Q: How can a nanobody grip a helix where oily side chains sit among charged and polar ones? That is the problem on the Bacillithiol system protein YtxJ from Bacillaceae.

Target: MDAVVIQTREEFEQLSNQYQNFILFKHSLTCPISAEAKREFDLFCKETDTPVFILYVQKARDLSNEIAFLYSVKHESPQILIFKNNQVIWSDSHSNIKHDLITRQVEQTLK

Starting nanobody: QVQLQESGGGLVQAGGSLRLSCAASGNTSSINDIGWYRQAPGKEREFVAAILSGGSIFYADSVKGRFTISRDNAKNTVYLQMNSLKPEDTAVYYCASGQLKYWGQGTQVTVSS

Structure prediction before any mutation:
């Protein structure tokens, strides 16, 4: 499944109203650690039926920071977040973002 | 139950300053994160700033460098110091707890040209 890019609060509100379960990846365009995490996220996306979204921190900074407040999750970049029923139920960041771990977490929390 | 009450709004000339307060009462041990939102007439509510329990502070790009959020834990109060105010800052300002569970009633800030 191809990840849908979001940039605005309105786009995030629409997806959070439409989907009870979804995944958001926060990506930094200028960070090598985030490039490695993006590759792992892309591998996961190819095999998932869960809705997947990406924001670019440089382009969506206000939204990225607001999400940290809304869900009481420390902001990191790169960061992956699993949403279930209007809550972040799992997150990880930096070099911990691996496609097999994401797959396991989705199976344990969303399935 | 938690109650949030904003104060400190008012009329100020452009370039001026105001300090807003968000006082929490009730079961305040459940309130760790506080954010500020604002809504101008005819516009959607927008995020302004937040302070999280872990000490993280965030600002919207439109207010960064001009606004400062801080917390006084002894008073269960979060402050928003607003400097170099512009007419674009005119709005009703709301404080909210994390996950938007509790909201204040709002305080009007009006910045004249």
């Amino acid at each position: 499944m191809d990840a849908v890019v979001i940039q605005t609060r309105e786009e995030f509100e629409q997806l959070s109203n439409q989907y009870q379960n979804f995944i958001l990846f926060k990506h930094s365009l200028t960070c090598p650690i985030s490039a490695e995490a993006k590759r792992e996220f892309d591998l996961f996306c190819k095999e998932t039926d869960t809705p997947v979204f990406i924001l670019y921190v440089q382009k969506a900074r206000d939204l990225s920071n607001e999400i940290a407040f809304l869900y009481s999750v420390k902001h990191e970049s790169p960061q992956i977040l699993i949403f279930k029923n209007n809550q972040v139920i799992w997150s990880d960041s930096h070099s911990n973002i691996k496609h097999d771990l994401i797959t396991r977490q989705v199976e344990q929390t969303l399935k | 139950q938690v109650q949030l009450q904003e104060s400190g709004g008012g009329l100020v000339q452009a370039g001026g300053s105001l300090r807003l307060s968000c006082a929490a009462s009730g079961n305040t041990s459940s309130i760790n994160d506080i954010g500020w939102y604002r809504q101008a007439p005819g516009k959607e509510r927008e995020f302004v700033a937040a302070i999280l329990s872990g000490g993280s502070i965030f600002y919207a790009d439109s207010v960064k460098g001009r606004f400062t959020i801080s917390r006084d834990n002894a008073k269960n109060t979060v402050y928003l110091q607003m400097n170099s105010l512009k007419p674009e800052d005119t709005a009703v300002y709301y404080c909210a707890s994390g996950q938007l569970k509790y909201w204040g009633q709002g305080t009007q800030v009006t910045v004249s040209s």

A: It must cover the oily groups while leaving the polar ones partners or water. All structures and outcomes here are model predictions, and experiments might show different effects. Numbering is sequential along each chain, not by an antibody scheme.

The target helix exposes F69 and L70 near N65 and E66, then gives way to a loop carrying S72, K74 and H75. Binder residues D33, Y37, F47, A50, L52 and L100 surround F69, and Y37 also hydrogen-bonds to target E66.

Q: The first variant is Y59F, in CDR2. Y59 only grazes target D62 and N65. What happens?

A: Predicted binding is essentially unchanged, so the start remains the running best. F59 grazes the same residues, suggesting the hydroxyl contributes little.

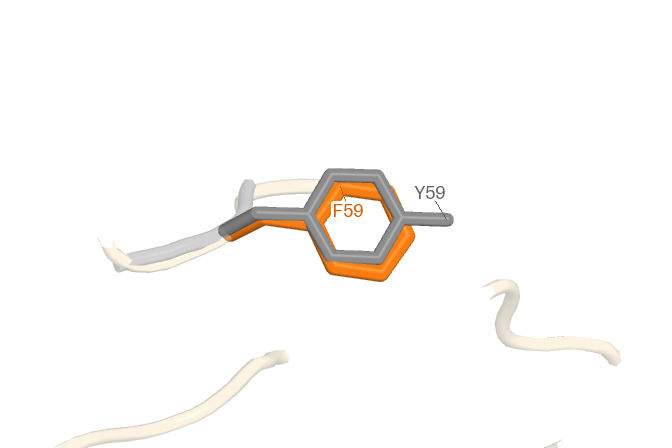
Y59F, with the old side chain gray and the new one orange; target residues, blue in these close-ups, are too distant to appear. The close-ups each come from a single predicted structure, whose polar contacts are dashed; a bond that most other predictions lack is treated as absent in the text.

Q: What about S56Y/F58L/G98A? S56 has no steady contact, F58 lies against target N65, A68 and H75, and G98 brushes F69 and L70.

A: The calculation strongly favors it, and it becomes the running best. Y56 packs on target K74 and H75 and hydrogen-bonds to the H75 backbone. L58 rests on N65, A68 and F69, while A98 stays marginal. Binder R45 also gains a salt bridge to target E13. Tyrosine plausibly reaches a loop that serine cannot, though no single change can be credited.

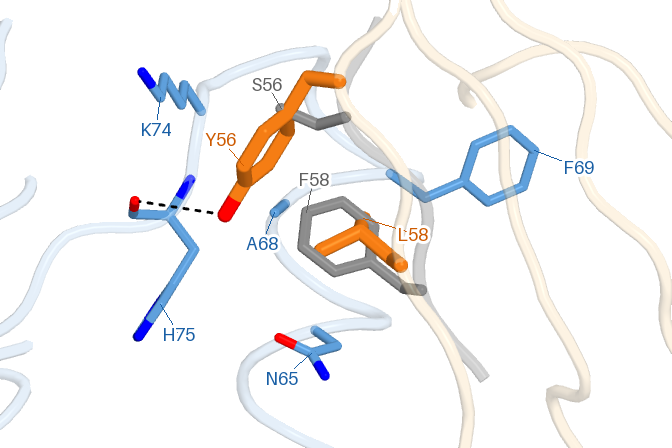
F58L and S56Y with target N65, A68, F69, K74 and H75.

Q: And D33T/Q99D? D33, in CDR1, packs on target F69 and hydrogen-bonds to S72; Q99, in CDR3, makes a backbone-to-backbone bond with L70.

A: It is predicted to diminish binding and is dropped. T33 keeps F69 but loses S72, D99 has no steady partner, and binder Y56 loses its bond to target H75. Those missing hydrogen bonds may outweigh a new salt bridge from binder D61 to target R61.

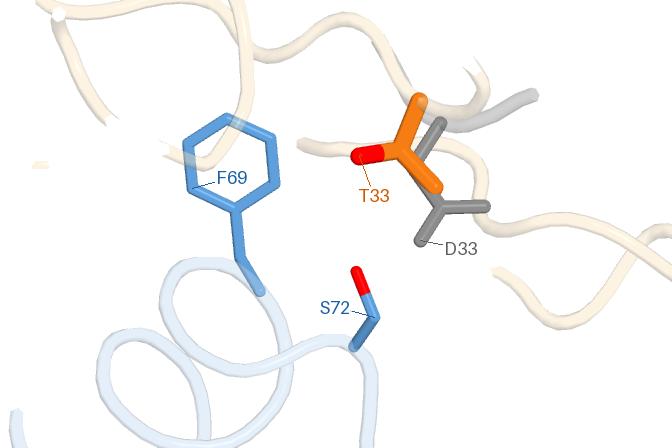
D33T with target F69 and S72.

Q: How does A50P/L58V/L100E fare? A50 touches target F69, L58 touches N65, A68 and F69, and L100 touches L70.

A: It is strongly disfavored by the calculation and discarded. No reliable bound arrangement emerges, so contacts cannot explain it. Proline could distort the binder's strand, and glutamate puts charge where an oily contact was.

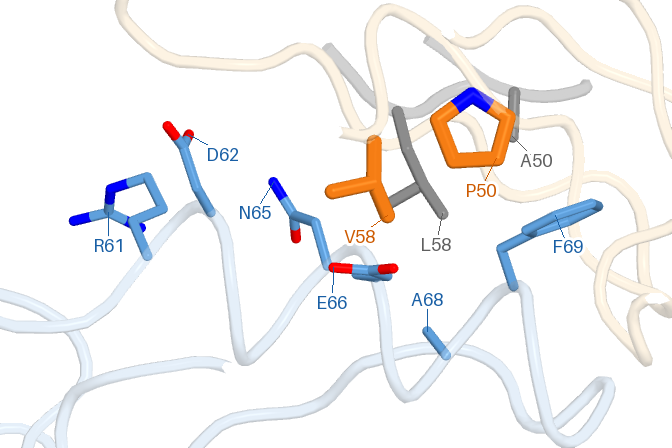
L58V and A50P laid onto the earlier pose, with target R61, D62, N65, E66, A68 and F69.

Q: Take L52F/Y56K. L52 packs on target F69, while Y56 holds K74 and H75.

A: Predicted binding falls sharply, and the running best stands. F52 packs on target A68 and F69, but K56 scarcely reaches H75, and binder R45 loses its salt bridge. Replacing a ring with a positive charge near target K74 is a plausible cause, though the two changes are not separated.

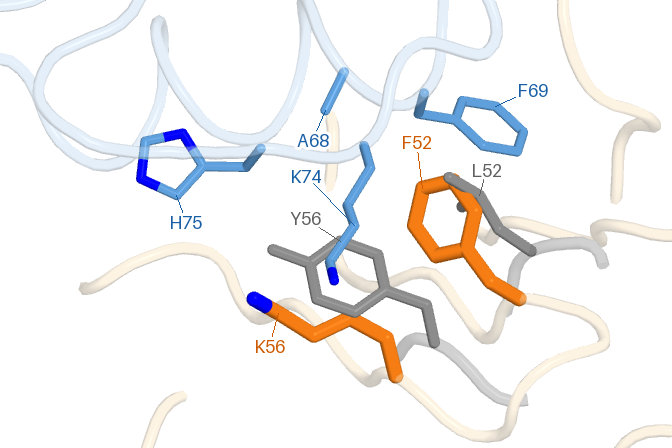
L52F and Y56K with target A68, F69, K74 and H75.

Q: What of L52F/Y59F? L52 sits on target F69, and Y59 now bonds to N65 through its backbone.

A: This pair is predicted to boost binding and becomes the running best. F52 spans target F69 and S72, and F59 keeps the backbone bond, although binder L58 leaves F69. Since Y59F alone was neutral earlier, the broader ring at 52 is the likelier contributor. That also points to K56 as the previous variant's problem.

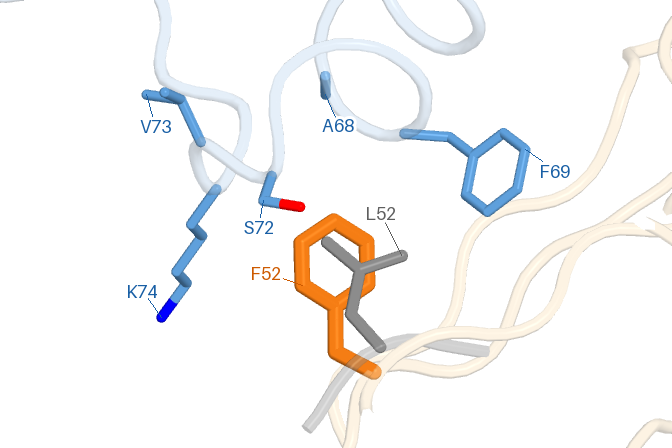
L52F with target A68, F69, S72, V73 and K74.

Q: Suppose D33K replaces the aspartate that touches target F69 and bonds to S72?

A: The calculation disfavors it, so D33 stays. K33 keeps both contacts and adds bonds to the target backbone at F69 and L70, but binder Q99 loses its bond to L70. The long, charged side chain may compete with CDR3 for that backbone.

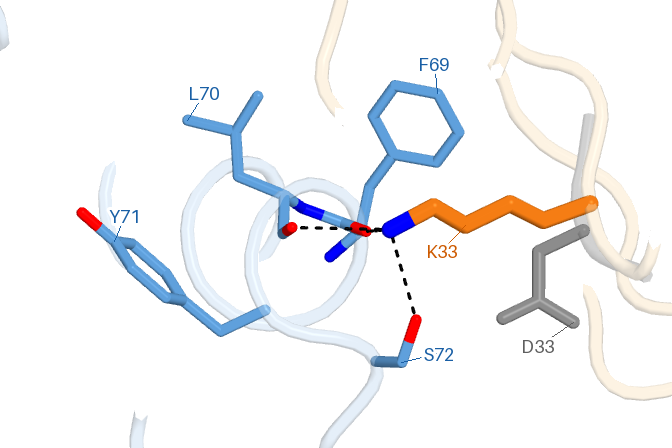
D33K with target F69, L70, Y71 and S72.

Q: And D33N, at that same contact with target F69 and S72?

A: It is favored by the calculation and carried forward as the running best. N33 makes the same contacts, so they don't explain the gain. Perhaps a neutral amide of similar size keeps the hydrogen bond at a lower cost for shedding water beside F69.

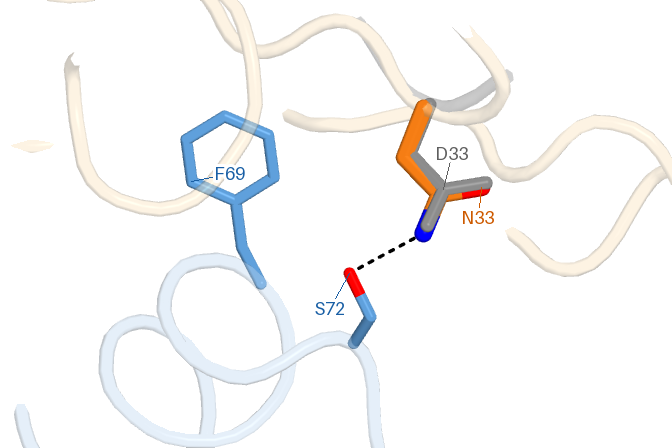
D33N with target F69 and S72.

Q: What does I57A do? I57 has no steady target contact.

A: It leaves predicted binding about level and is not kept. A57 likewise has no partner, and a new contact between binder F52 and target V73 brings no evident benefit.

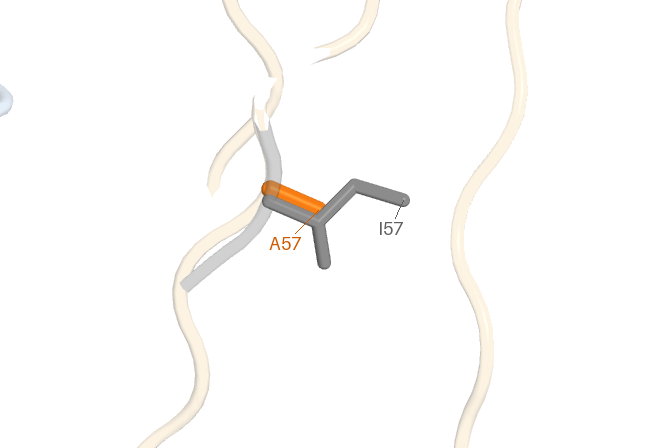
I57A, with no target residue near enough to draw.

Q: How about T28S/I57A, where neither original residue has a lasting contact?

A: The calculation shows no real preference, so the running best holds. Both positions stay clear of the target, which probably explains the tolerance. Binder F52 picks up target V73 and K74, while binder R45 loses its salt bridge.

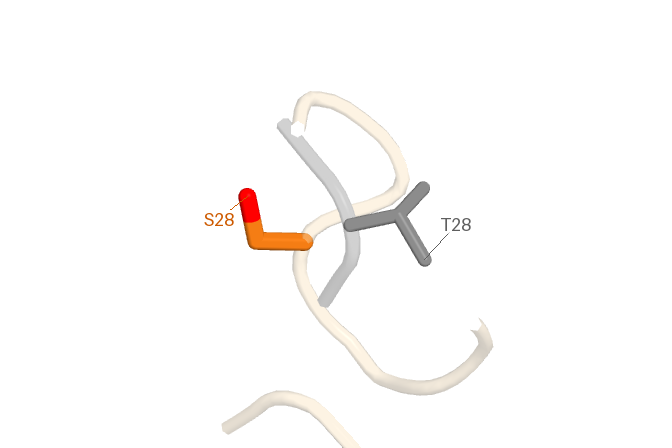
T28S, with no target residue in drawing range.

Q: Consider Y56S/Q99R. Y56 packs on target K74 and bonds to the H75 backbone; Q99 bonds to the backbones of L70 and now N86.

A: It is predicted to diminish binding greatly and is set aside. S56 loses hold of the target loop, and R99 keeps L70 but not N86. Serine seems too short to do tyrosine's work, though either change could contribute.

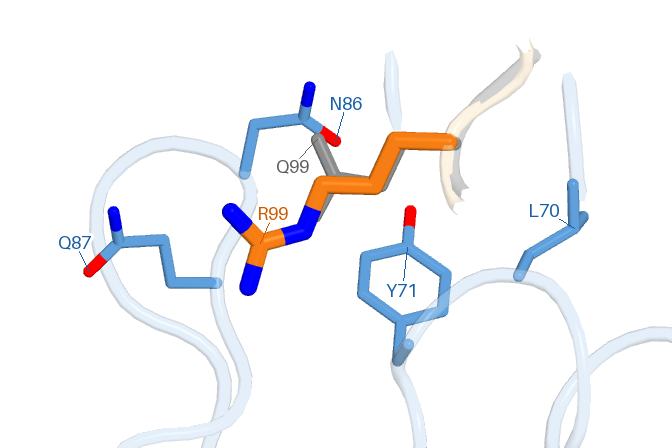
Q99R with target L70, Y71, N86 and Q87.

Q: What about A50L, where the alanine's methyl group meets target F69?

A: The calculation strongly disfavors it, and A50 stays. No trustworthy complex is predicted. Because this is the only change, it suggests that the space against F69 fits a methyl group but little more.

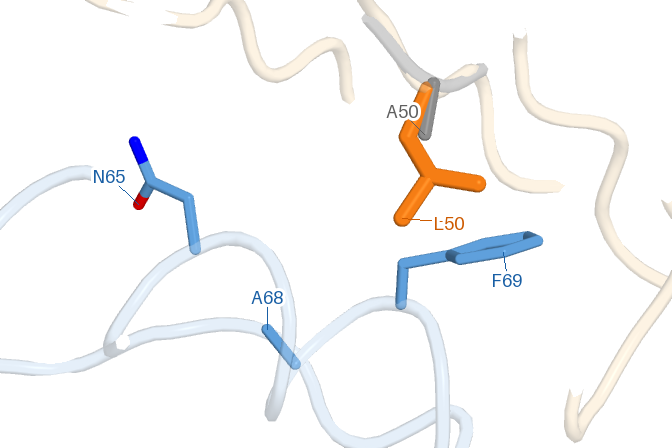
A50L laid onto the earlier pose, with target N65, A68 and F69.

Q: Then G35M/A50I/A98I? G35 skims target F69, A50 packs on it, and A98 skims F69, L70 and S72.

A: Predicted binding drops steeply, and none is kept. The complex has no dependable arrangement. Added bulk probably fills the hollow that receives F69, though position 50 alone might account for that.

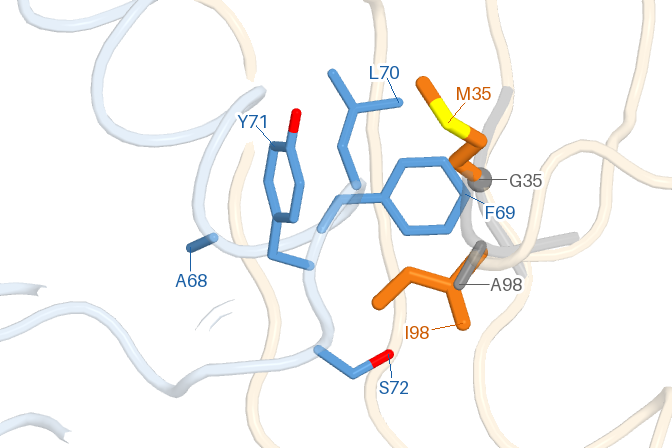
A98I and G35M laid onto the earlier pose, with target A68, F69, L70, Y71 and S72.

Q: How does T28S do alone, given that T28 has no steady partner?

A: It makes little predicted difference, so T28 remains. S28 also stays off the target. Binder R45 again loses its bridge to target E13, which therefore seems dispensable.

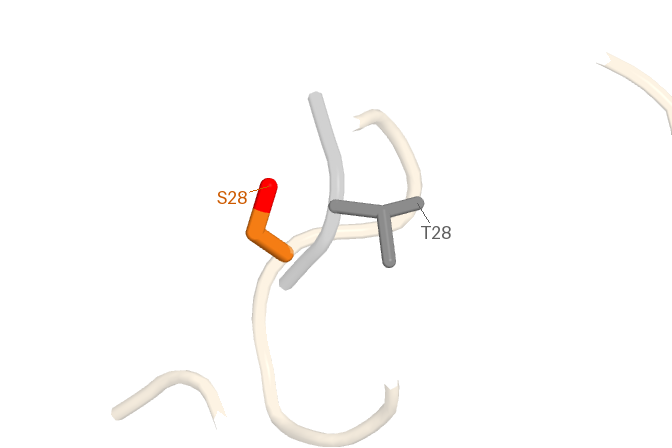
T28S, with no target residue close enough to show.

Q: And S53K/I57A, at two CDR2 positions without stable contacts?

A: The prediction is about even, and the running best is retained. Neither new residue engages the target, so the added charge probably stays in water. The F52 and R45 contacts shift as they did with T28S/I57A.

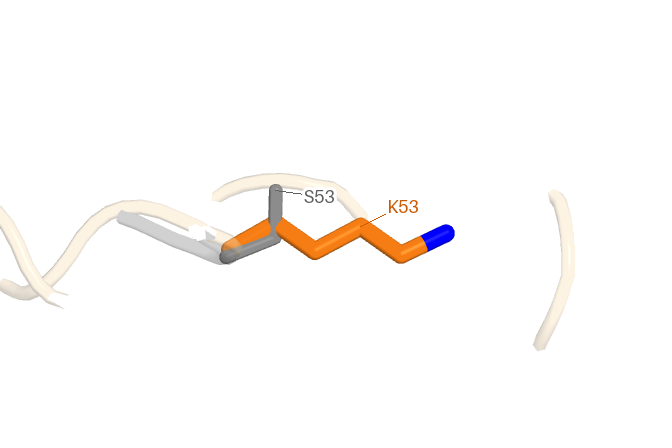
S53K, with no target residue nearby to draw.

Q: What follows from N32D/Y56S/L58S? N32 has no steady contact, Y56 holds target K74 and H75, and L58 packs on N65.

A: It is heavily disfavored by the calculation and dropped. D32 finds no partner, S58 still touches target N65, and S56 lets go of the loop. Binder F52 trades target S72 for A68. Losing Y56 is a recurring suspect, but it is not isolated here.

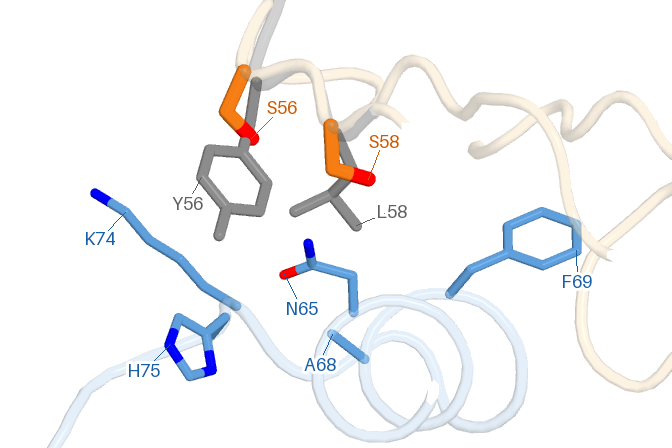
L58S and Y56S with target N65, A68, F69, K74 and H75.

Q: What about N33R/Q99N? N33 touches target F69 and bonds to S72, while Q99 bonds to L70 and N86.

A: A large loss of binding is predicted, so neither is adopted. R33 bonds to the target backbone at F69 and L70 but only packs on S72, and N99 has no steady contact. As with lysine, a long cation at 33 may displace CDR3, although shortening residue 99 could also matter.

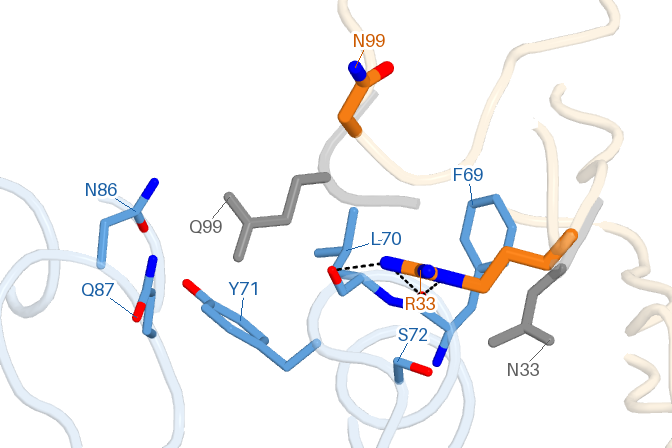
N33R and Q99N with target F69, L70, Y71, S72, N86 and Q87.

Q: And N33K/G35S? N33 contacts target F69 and S72, and G35 lightly brushes F69.

A: The calculation weighs heavily against it, and the running best stays. No credible bound structure results. Lysine at 33 was already unfavorable, and serine may add crowding near F69, but that is inference.

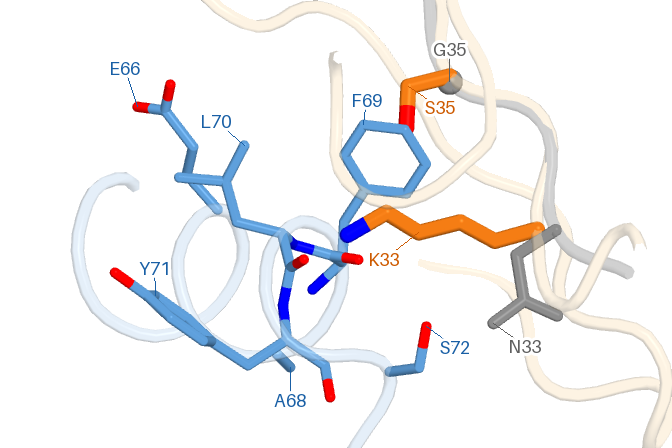
N33K and G35S laid onto the earlier pose, with target E66, A68, F69, L70, Y71 and S72.

Q: How does N33L/Y56W/F59Y fare? N33 bonds to target S72, Y56 holds K74 and H75, and F59's backbone bonds to N65.

A: It is predicted to diminish binding sharply and is not kept. L33 packs on target F69 and S72, and W56 on A68 and K74, but both hydrogen bonds vanish. Y59 keeps its backbone bond, while binder F52 leaves target F69. Oily bulk apparently cannot replace well-placed polar groups here, though the changes are confounded.

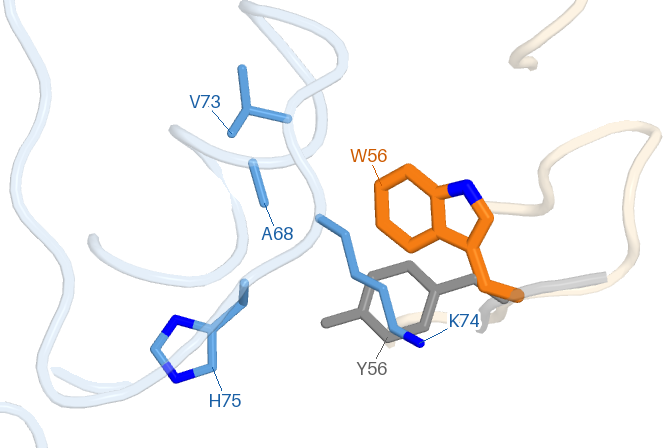
Y56W with target A68, V73, K74 and H75.

Q: Which design is best overall?

A: It carries D33N/L52F/S56Y/F58L/Y59F/G98A and is strongly favored over the start, with a confidently predicted interface.

Final nanobody: QVQLQESGGGLVQAGGSLRLSCAASGNTSSINNIGWYRQAPGKEREFVAAIFSGGYILFADSVKGRFTISRDNAKNTVYLQMNSLKPEDTAVYYCASAQLKYWGQGTQVTVSS

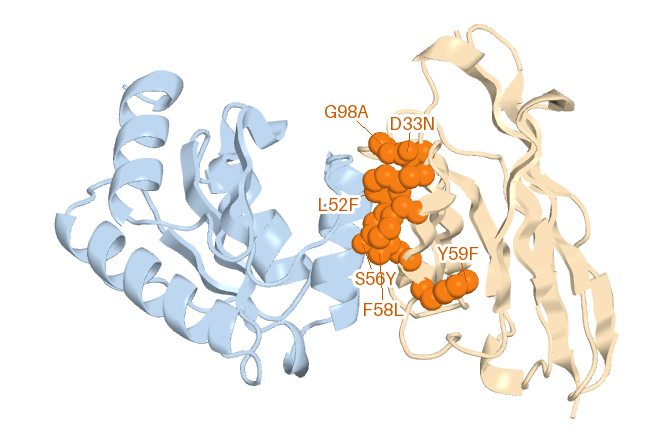
The final complex, with the target pale blue, the binder pale orange and the changed side chains as orange spheres.

Q: What does this target want from a binder?

A: The predictions favor a close-fitting hollow for target F69, with aromatic walls at binder 37, 47 and 52 and small residues at 35, 50 and 98. Size is tested in isolation only at 50. Binder L58 and L100 cover target N65 and L70.

Around that core they favor precise polar contacts: a short, neutral amide at binder 33 for target S72, tyrosine at 56 for K74 and the H75 backbone, and glutamine at 99 for the L70 and N86 backbones. The evidence for 56 and 99 comes from combined changes. Binder 28, 53 and 57 tolerate the substitutions tried, and the hydroxyl at 59 appears optional.

The calculation argues against bulk at 50, long positive side chains at 33, and giving up the hydrogen bonds along the target's helix end and loop.